Nanobody design against a Streptomyces HEAT repeat-containing protein

Target, a HEAT repeat-containing protein from Streptomyces (possibly one domain of it): MSSFFDRSRNLTVIRDVDVACTQLEQALADADPTLVPGLQHALDLLRNLPSSEEDLTTEWARGVLAAAGVDPKHEVRATKALRDAKPELSLAAAVEIAKKVAR

Starting binder, a nanobody of 121 residues: QVQLQESGGGVVGPGGSLRLACAFSGRTFGLLAMAWFRQTPGEERDFVAAIHRLFGSTSYGDFVEGRFTITRDNAKNTVNLQMNFLKPEDTADYYCAAILPVSGGRAYYYWGQGTQVTVSS

The site is mostly helical and centers on target residues 56 to 68, with a second patch from target K80 to K86. Numbering is sequential along each chain rather than by an antibody scheme, and residues belong to the binder unless marked as the target's. Every structure and ranking here is a computed prediction, untested by experiment.

In the starting model, L32 of CDR1 lies across target E59, R62 and G63. CDR2 gathers around target W60: L54 and F55 rest against it and S57 hydrogen-bonds to it, while H52 meets target V64 and R53 forms a salt bridge with target E59. Framework F47 covers target A67 and A68, and D62 pairs with target K80, though it also sits near the like-charged target D84. In CDR3, I99 touches target A67 and Y109 hydrogen-bonds to the backbone of target A66. Each mutant is made from the best design so far, the incumbent, and compared with it.

L32W with F55Y scores far below the incumbent, which is still the starting design. The mutant cannot be placed reliably on the target, so its new contacts are unknown. L32 lies close over the helix at target G63, where a tryptophan may not fit. F55 sits among target L11, V13, T57 and W60, a largely nonpolar setting for an added hydroxyl, and its backbone hydrogen-bonds to target K86. Either substitution could be responsible.

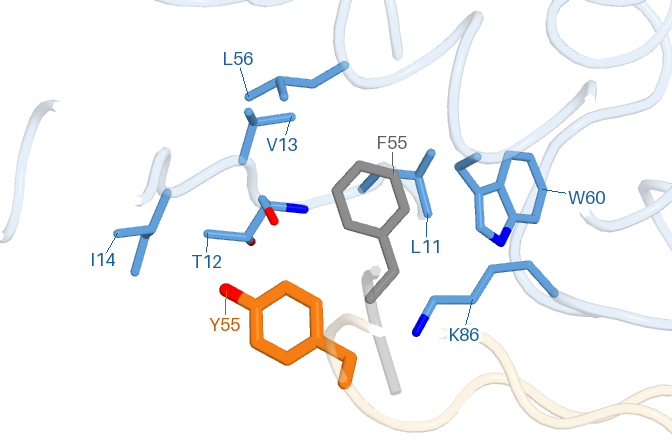
F55Y overlaid on the incumbent's pose near target L11, V13, W60 and K86, with the old side chain gray, the new one orange and target residues blue, as in all close-ups. Each close-up shows one of several predicted models, with close polar atoms joined by dashes; some don't hold up in repeat predictions, and the text doesn't count them.

H52Y scores below the incumbent. The histidine lies against target V64, whereas the tyrosine mutant has no dependable binding geometry. A larger ring may be awkward to accommodate in this version of the binder, but the contacts do not establish a cause.

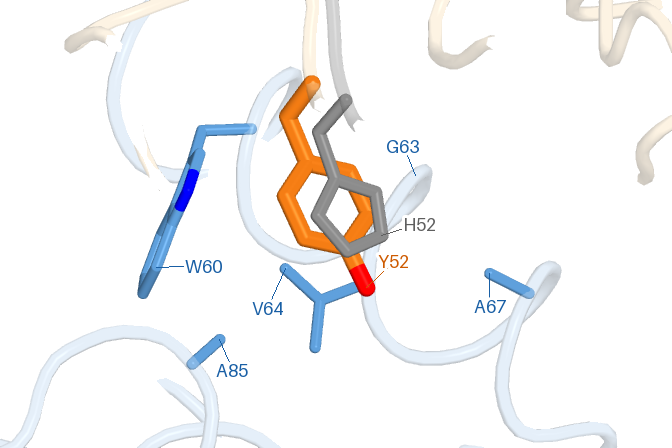
H52Y with target W60, G63, V64 and A67.

S57N puts the design far below the incumbent. Serine's small hydroxyl makes the hydrogen bond to target W60, and with asparagine the model no longer settles on a position for the binder. Asparagine can also hydrogen-bond, so the likely requirement is a polar group of the right reach, and polarity alone seems insufficient.

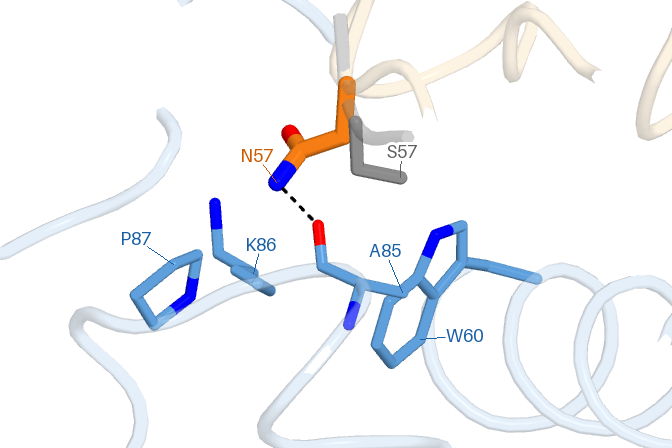
S57N with target W60, A85 and K86.

G105L, in CDR3, scores about level with the incumbent and is not kept. The glycine only grazes target R62, while the leucine reaches target P72. Elsewhere, F55 picks up target F5, and S57 fits more closely against target W60 and gains a hydrogen bond to the backbone of target A85. These additions bring no net gain, so more contact does not necessarily make a better design.

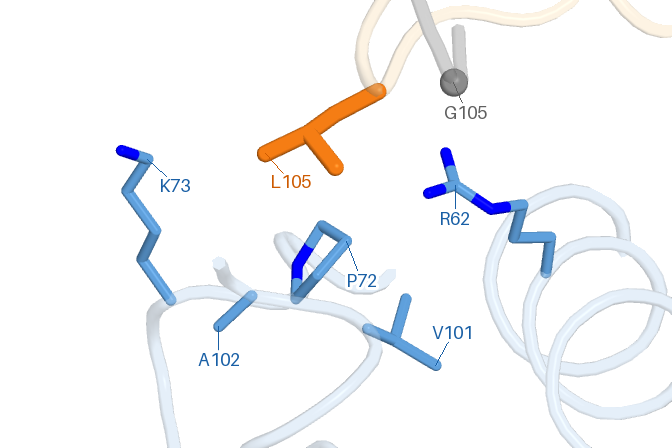
G105L with target R62, P72 and K73.

Y109F scores above the incumbent and replaces it. Removing the hydroxyl gives up the hydrogen bond to the backbone of target A66, and the ring now rests against that alanine instead. A hydrogen bond at an interface has to repay the cost of stripping water from both partners, and a simple nonpolar contact apparently suits this spot better.

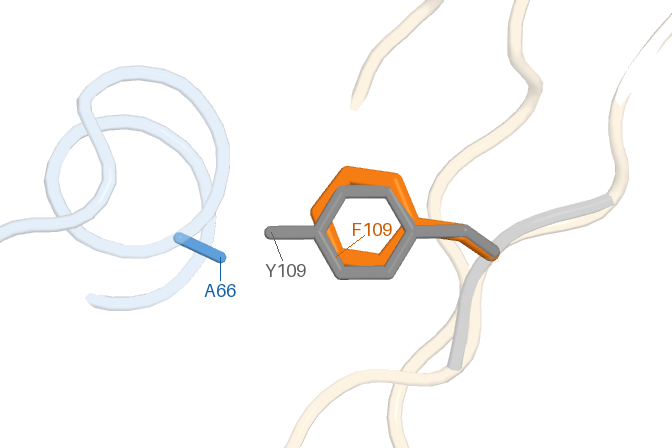
Y109F beside target A66, with the old binder overlaid on the new pose.

H52I with S57Y lands far below the new incumbent, and its placement is uncertain. In the incumbent, H52 touches both target W60 and V64. Isoleucine swaps that flat ring for a branched chain, while tyrosine at 57 moves the hydroxyl far from where serine holds it. The S57N result makes position 57 a plausible culprit, though both substitutions may contribute.

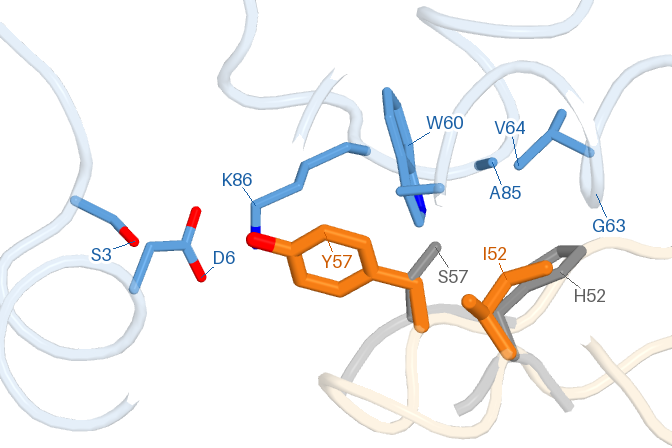
H52I and S57Y overlaid on the incumbent's pose near target W60, V64, A85 and K86.

For G30K with S59N, the score is far below the incumbent's. G30 has no persistent contact with the target and S59 only brushes target V64 and A85, yet the mutant yields no trustworthy complex. The contacts do not explain this. Losing a glycine could reshape CDR1, or asparagine could crowd the edge of the interface.

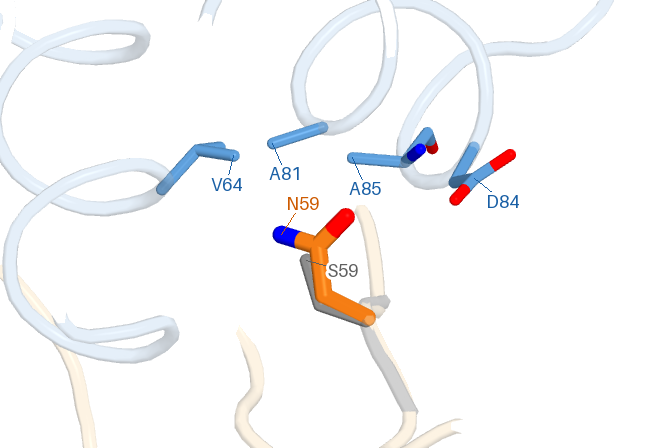
S59N overlaid on the incumbent's pose near target V64, D84 and A85.

F55Y on its own scores far below the incumbent. Here the phenylalanine nestles against target L56, T57 and W60 and keeps its backbone hydrogen bond to target K86. One added hydroxyl is enough to leave the binder without a convincing placement, perhaps because it would be crowded or buried without a partner. This could account for the earlier result with L32W, whose own effect remains unknown.

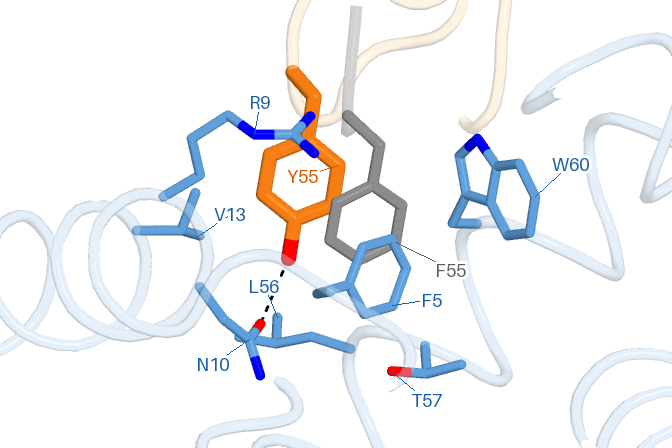
F55Y with target F5, V13, L56, T57 and W60.

R53Y also falls far below the incumbent. Arginine supplies a salt bridge to target E59 that neutral tyrosine cannot make, and the mutant's orientation on the target is unresolved. The lost charge is one possible reason, and a rigid ring disturbing the CDR2 loop is another.

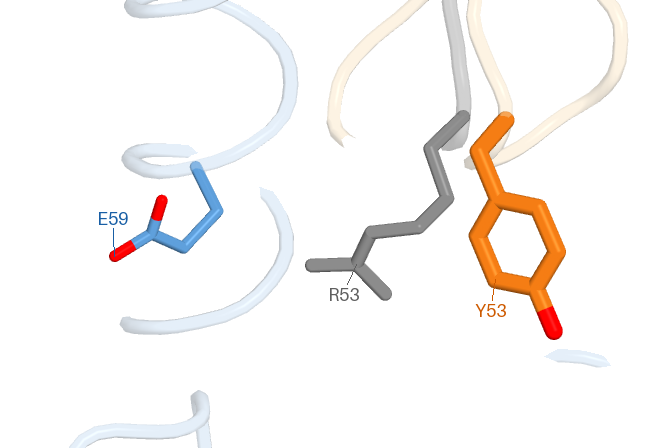
R53Y beside target E59.

H52N with I99V scores far below the incumbent, with no reliable model of the complex. Both substitutions shrink a contacting side chain: asparagine offers less surface to target W60 and V64 than histidine, and valine is one carbon short of the isoleucine that reaches target A67. The fit may loosen at either place or both.

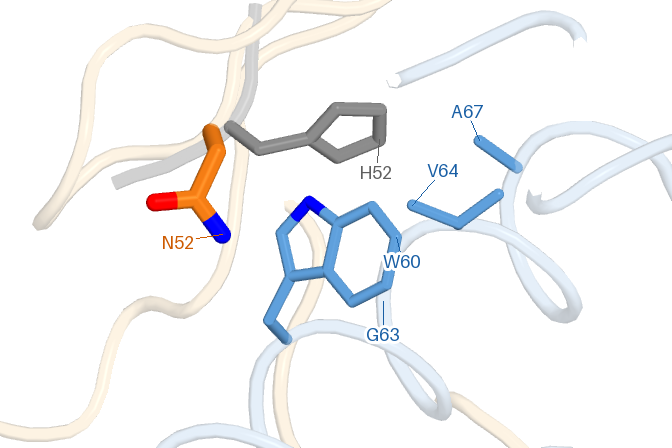
H52N overlaid on the incumbent's pose near target W60, V64 and A67.

T58R leaves the score essentially unchanged, and the incumbent stays. Threonine and arginine alike make only glancing contact with target D84 and A85. Although the aspartate offers an opposite charge, no salt bridge appears. The side chain at 58 probably points away from the interface, which would explain why so large a change is tolerated.

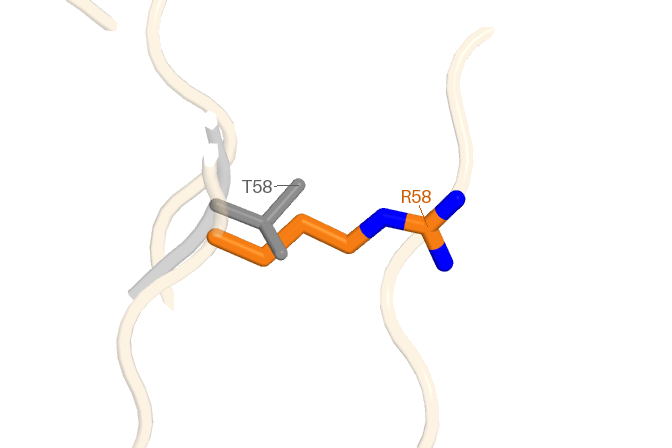
T58R, with no target residue close enough to be drawn.

F55L with S57K comes out far below the incumbent and gives no credible docking arrangement. Leucine stays nonpolar but lacks the broad ring that F55 presents to target L56, T57 and W60. Lysine replaces the short hydrogen-bonding serine with a long, positively charged chain near target K86. Both positions are already known to be sensitive, and their effects cannot be separated here.

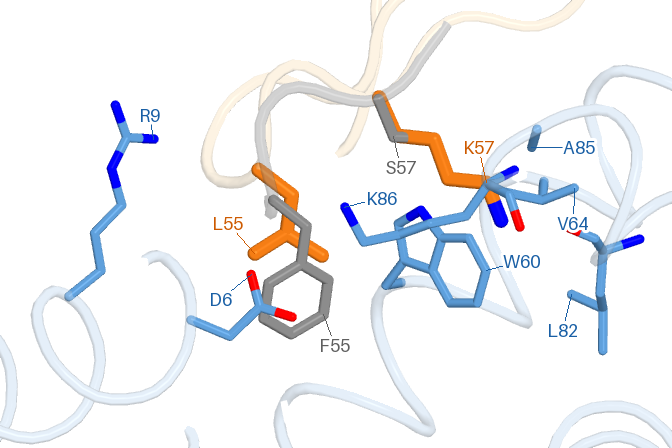
F55L and S57K overlaid on the incumbent's pose near target W60, A85 and K86.

M34I with P101S scores above the incumbent, and both substitutions are carried forward. Neither position holds a consistent contact with the target before or after, so direct contacts do not explain the gain. Residue 34 usually faces the nanobody core beneath CDR1, and replacing a proline frees the CDR3 backbone. Either could help the loops sit better.

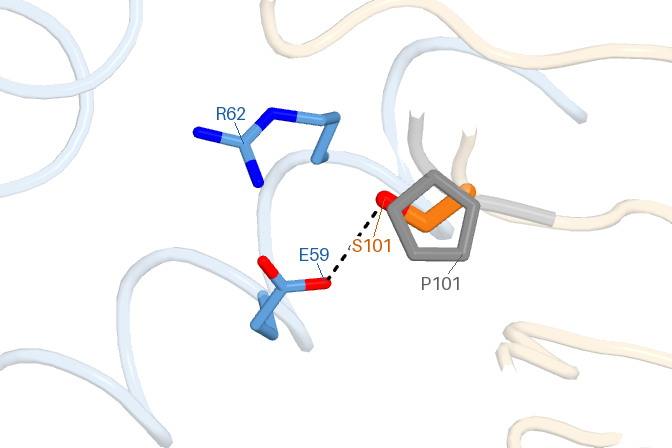
P101S with target E59 and R62.

R53L with F55Y scores far below this incumbent, and the binder's position is again poorly defined. By now R53 has no lasting contact with the target, so there is no stable salt bridge to lose. F55 still lies against target L56 and W60. Given its earlier effect alone, F55Y may be sufficient explanation, and little can be concluded about R53L.

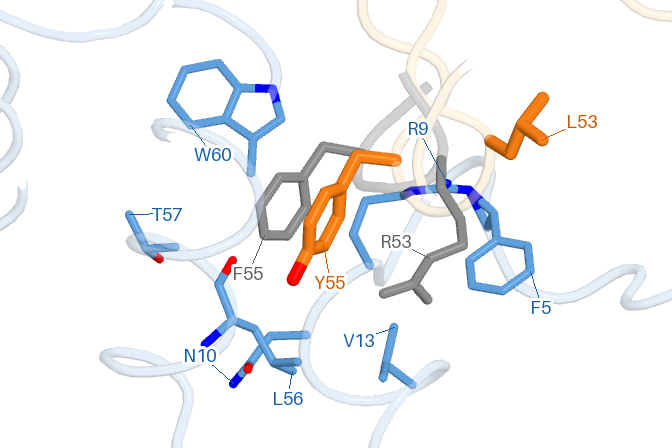
R53L and F55Y overlaid on the incumbent's pose near target L56, T57 and W60.

G56L with S57G drops the score far below the incumbent's, leaving no interpretable interface. Glycine at 57 removes the hydroxyl that bonds to target W60. G56 makes no regular contact with the target, but glycine permits backbone angles that are unfavorable for leucine, so it may support the turn that positions F55 and S57.

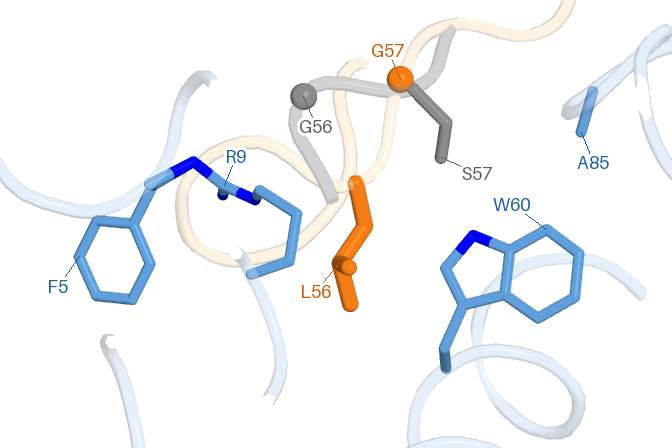
G56L and S57G overlaid on the incumbent's pose near target F5, W60 and A85.

L54W with I99L scores far below the incumbent, and the prediction cannot seat this mutant with any certainty. L54 fits against target L56, E59 and W60, where tryptophan's fused rings may be too wide. Leucine at 99 keeps the volume of isoleucine but moves its branch, which could spoil the contact with target A67. Neither substitution is tested alone.

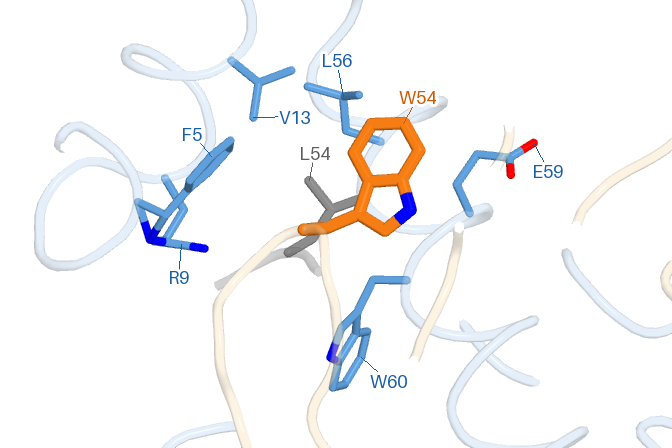
L54W overlaid on the incumbent's pose near target L56, E59 and W60.

L54Y with A107T scores above the incumbent and takes its place. Y54 keeps the leucine's partners, target L56, E59 and W60, so a single aromatic ring fits here. A107 only skims target A66, whereas the larger threonine rests against both target R62 and A66. Other contacts firm up too: L32 with target R62, framework F37 with target A67, and H52 with target W60. The binder seems to sit more snugly along the helix, although the credit cannot be divided between the two substitutions.

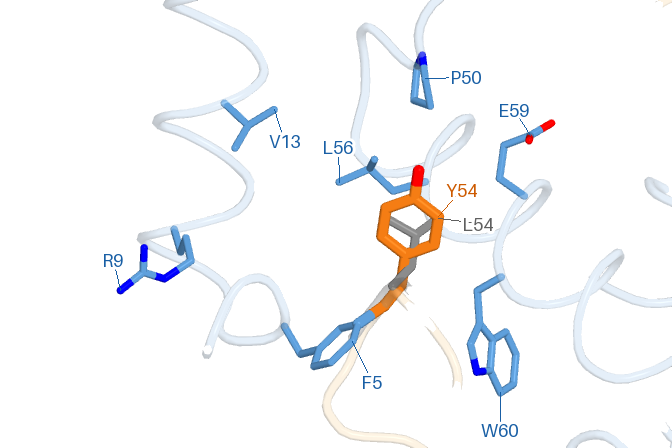
L54Y with target L56, E59 and W60.

F29S with H52Y scores on a par with the incumbent and is not adopted. F29 has no sustained contact with the target, and serine there only just reaches target N48. Y52 retains the histidine's contacts with target W60 and V64 and extends to target G63 and A67, while F47 loses touch with target A68, so the gains and loss may cancel. Since H52Y scores below the starting design when made alone, its effect seems to depend on context, whether F29S or the substitutions accumulated since.

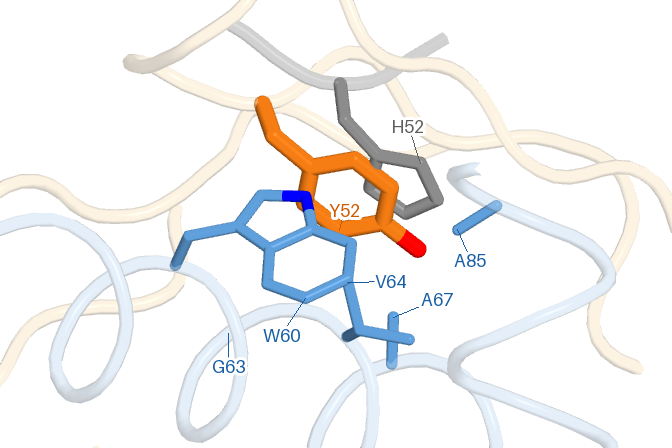
H52Y with target W60, G63, V64 and A67.

The best design overall carries M34I, L54Y, P101S, A107T and Y109F. It scores far above the starting design, and its predicted interface is moderately confident. In its model, S101 hydrogen-bonds to target E59, the backbone of G105 to target R62, and S57 to both target W60 and the backbone of target A85. R53 no longer forms its salt bridge.

Final binder: QVQLQESGGGVVGPGGSLRLACAFSGRTFGLLAIAWFRQTPGEERDFVAAIHRYFGSTSYGDFVEGRFTITRDNAKNTVNLQMNFLKPEDTADYYCAAILSVSGGRTYFYWGQGTQVTVSS

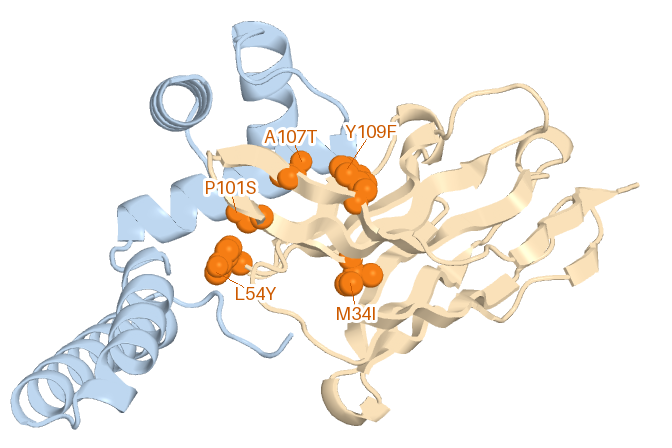
The whole final complex, with the target pale blue, the binder pale orange and side chains that differ from the start as orange spheres.

The predictions favor a binder that surrounds target W60 with closely fitted CDR2 side chains: histidine at 52, tyrosine or leucine at 54, phenylalanine at 55 and serine at 57. Positions 55 and 57 look the least forgiving, since every mutant that alters either scores far below its incumbent, including the single substitutions F55Y and S57N. Further along the helix, the small target residues G63, A66, A67 and A68 suit mostly nonpolar cover from L32, F37, F47, I99, T107 and F109, with phenylalanine preferred over tyrosine at 109. S101 and D62 supply polar partners for target E59 and K80.

The predictions argue against a hydroxyl on the ring at 55, any of the tested replacements for S57, and tyrosine at 53. Tryptophan at 32 or 54, changes to I99 or S59, and loss of the glycines at 30 or 56 also call for caution, though each is seen only alongside another substitution. Larger side chains at 58 and 105 are tolerated but bring no predicted benefit.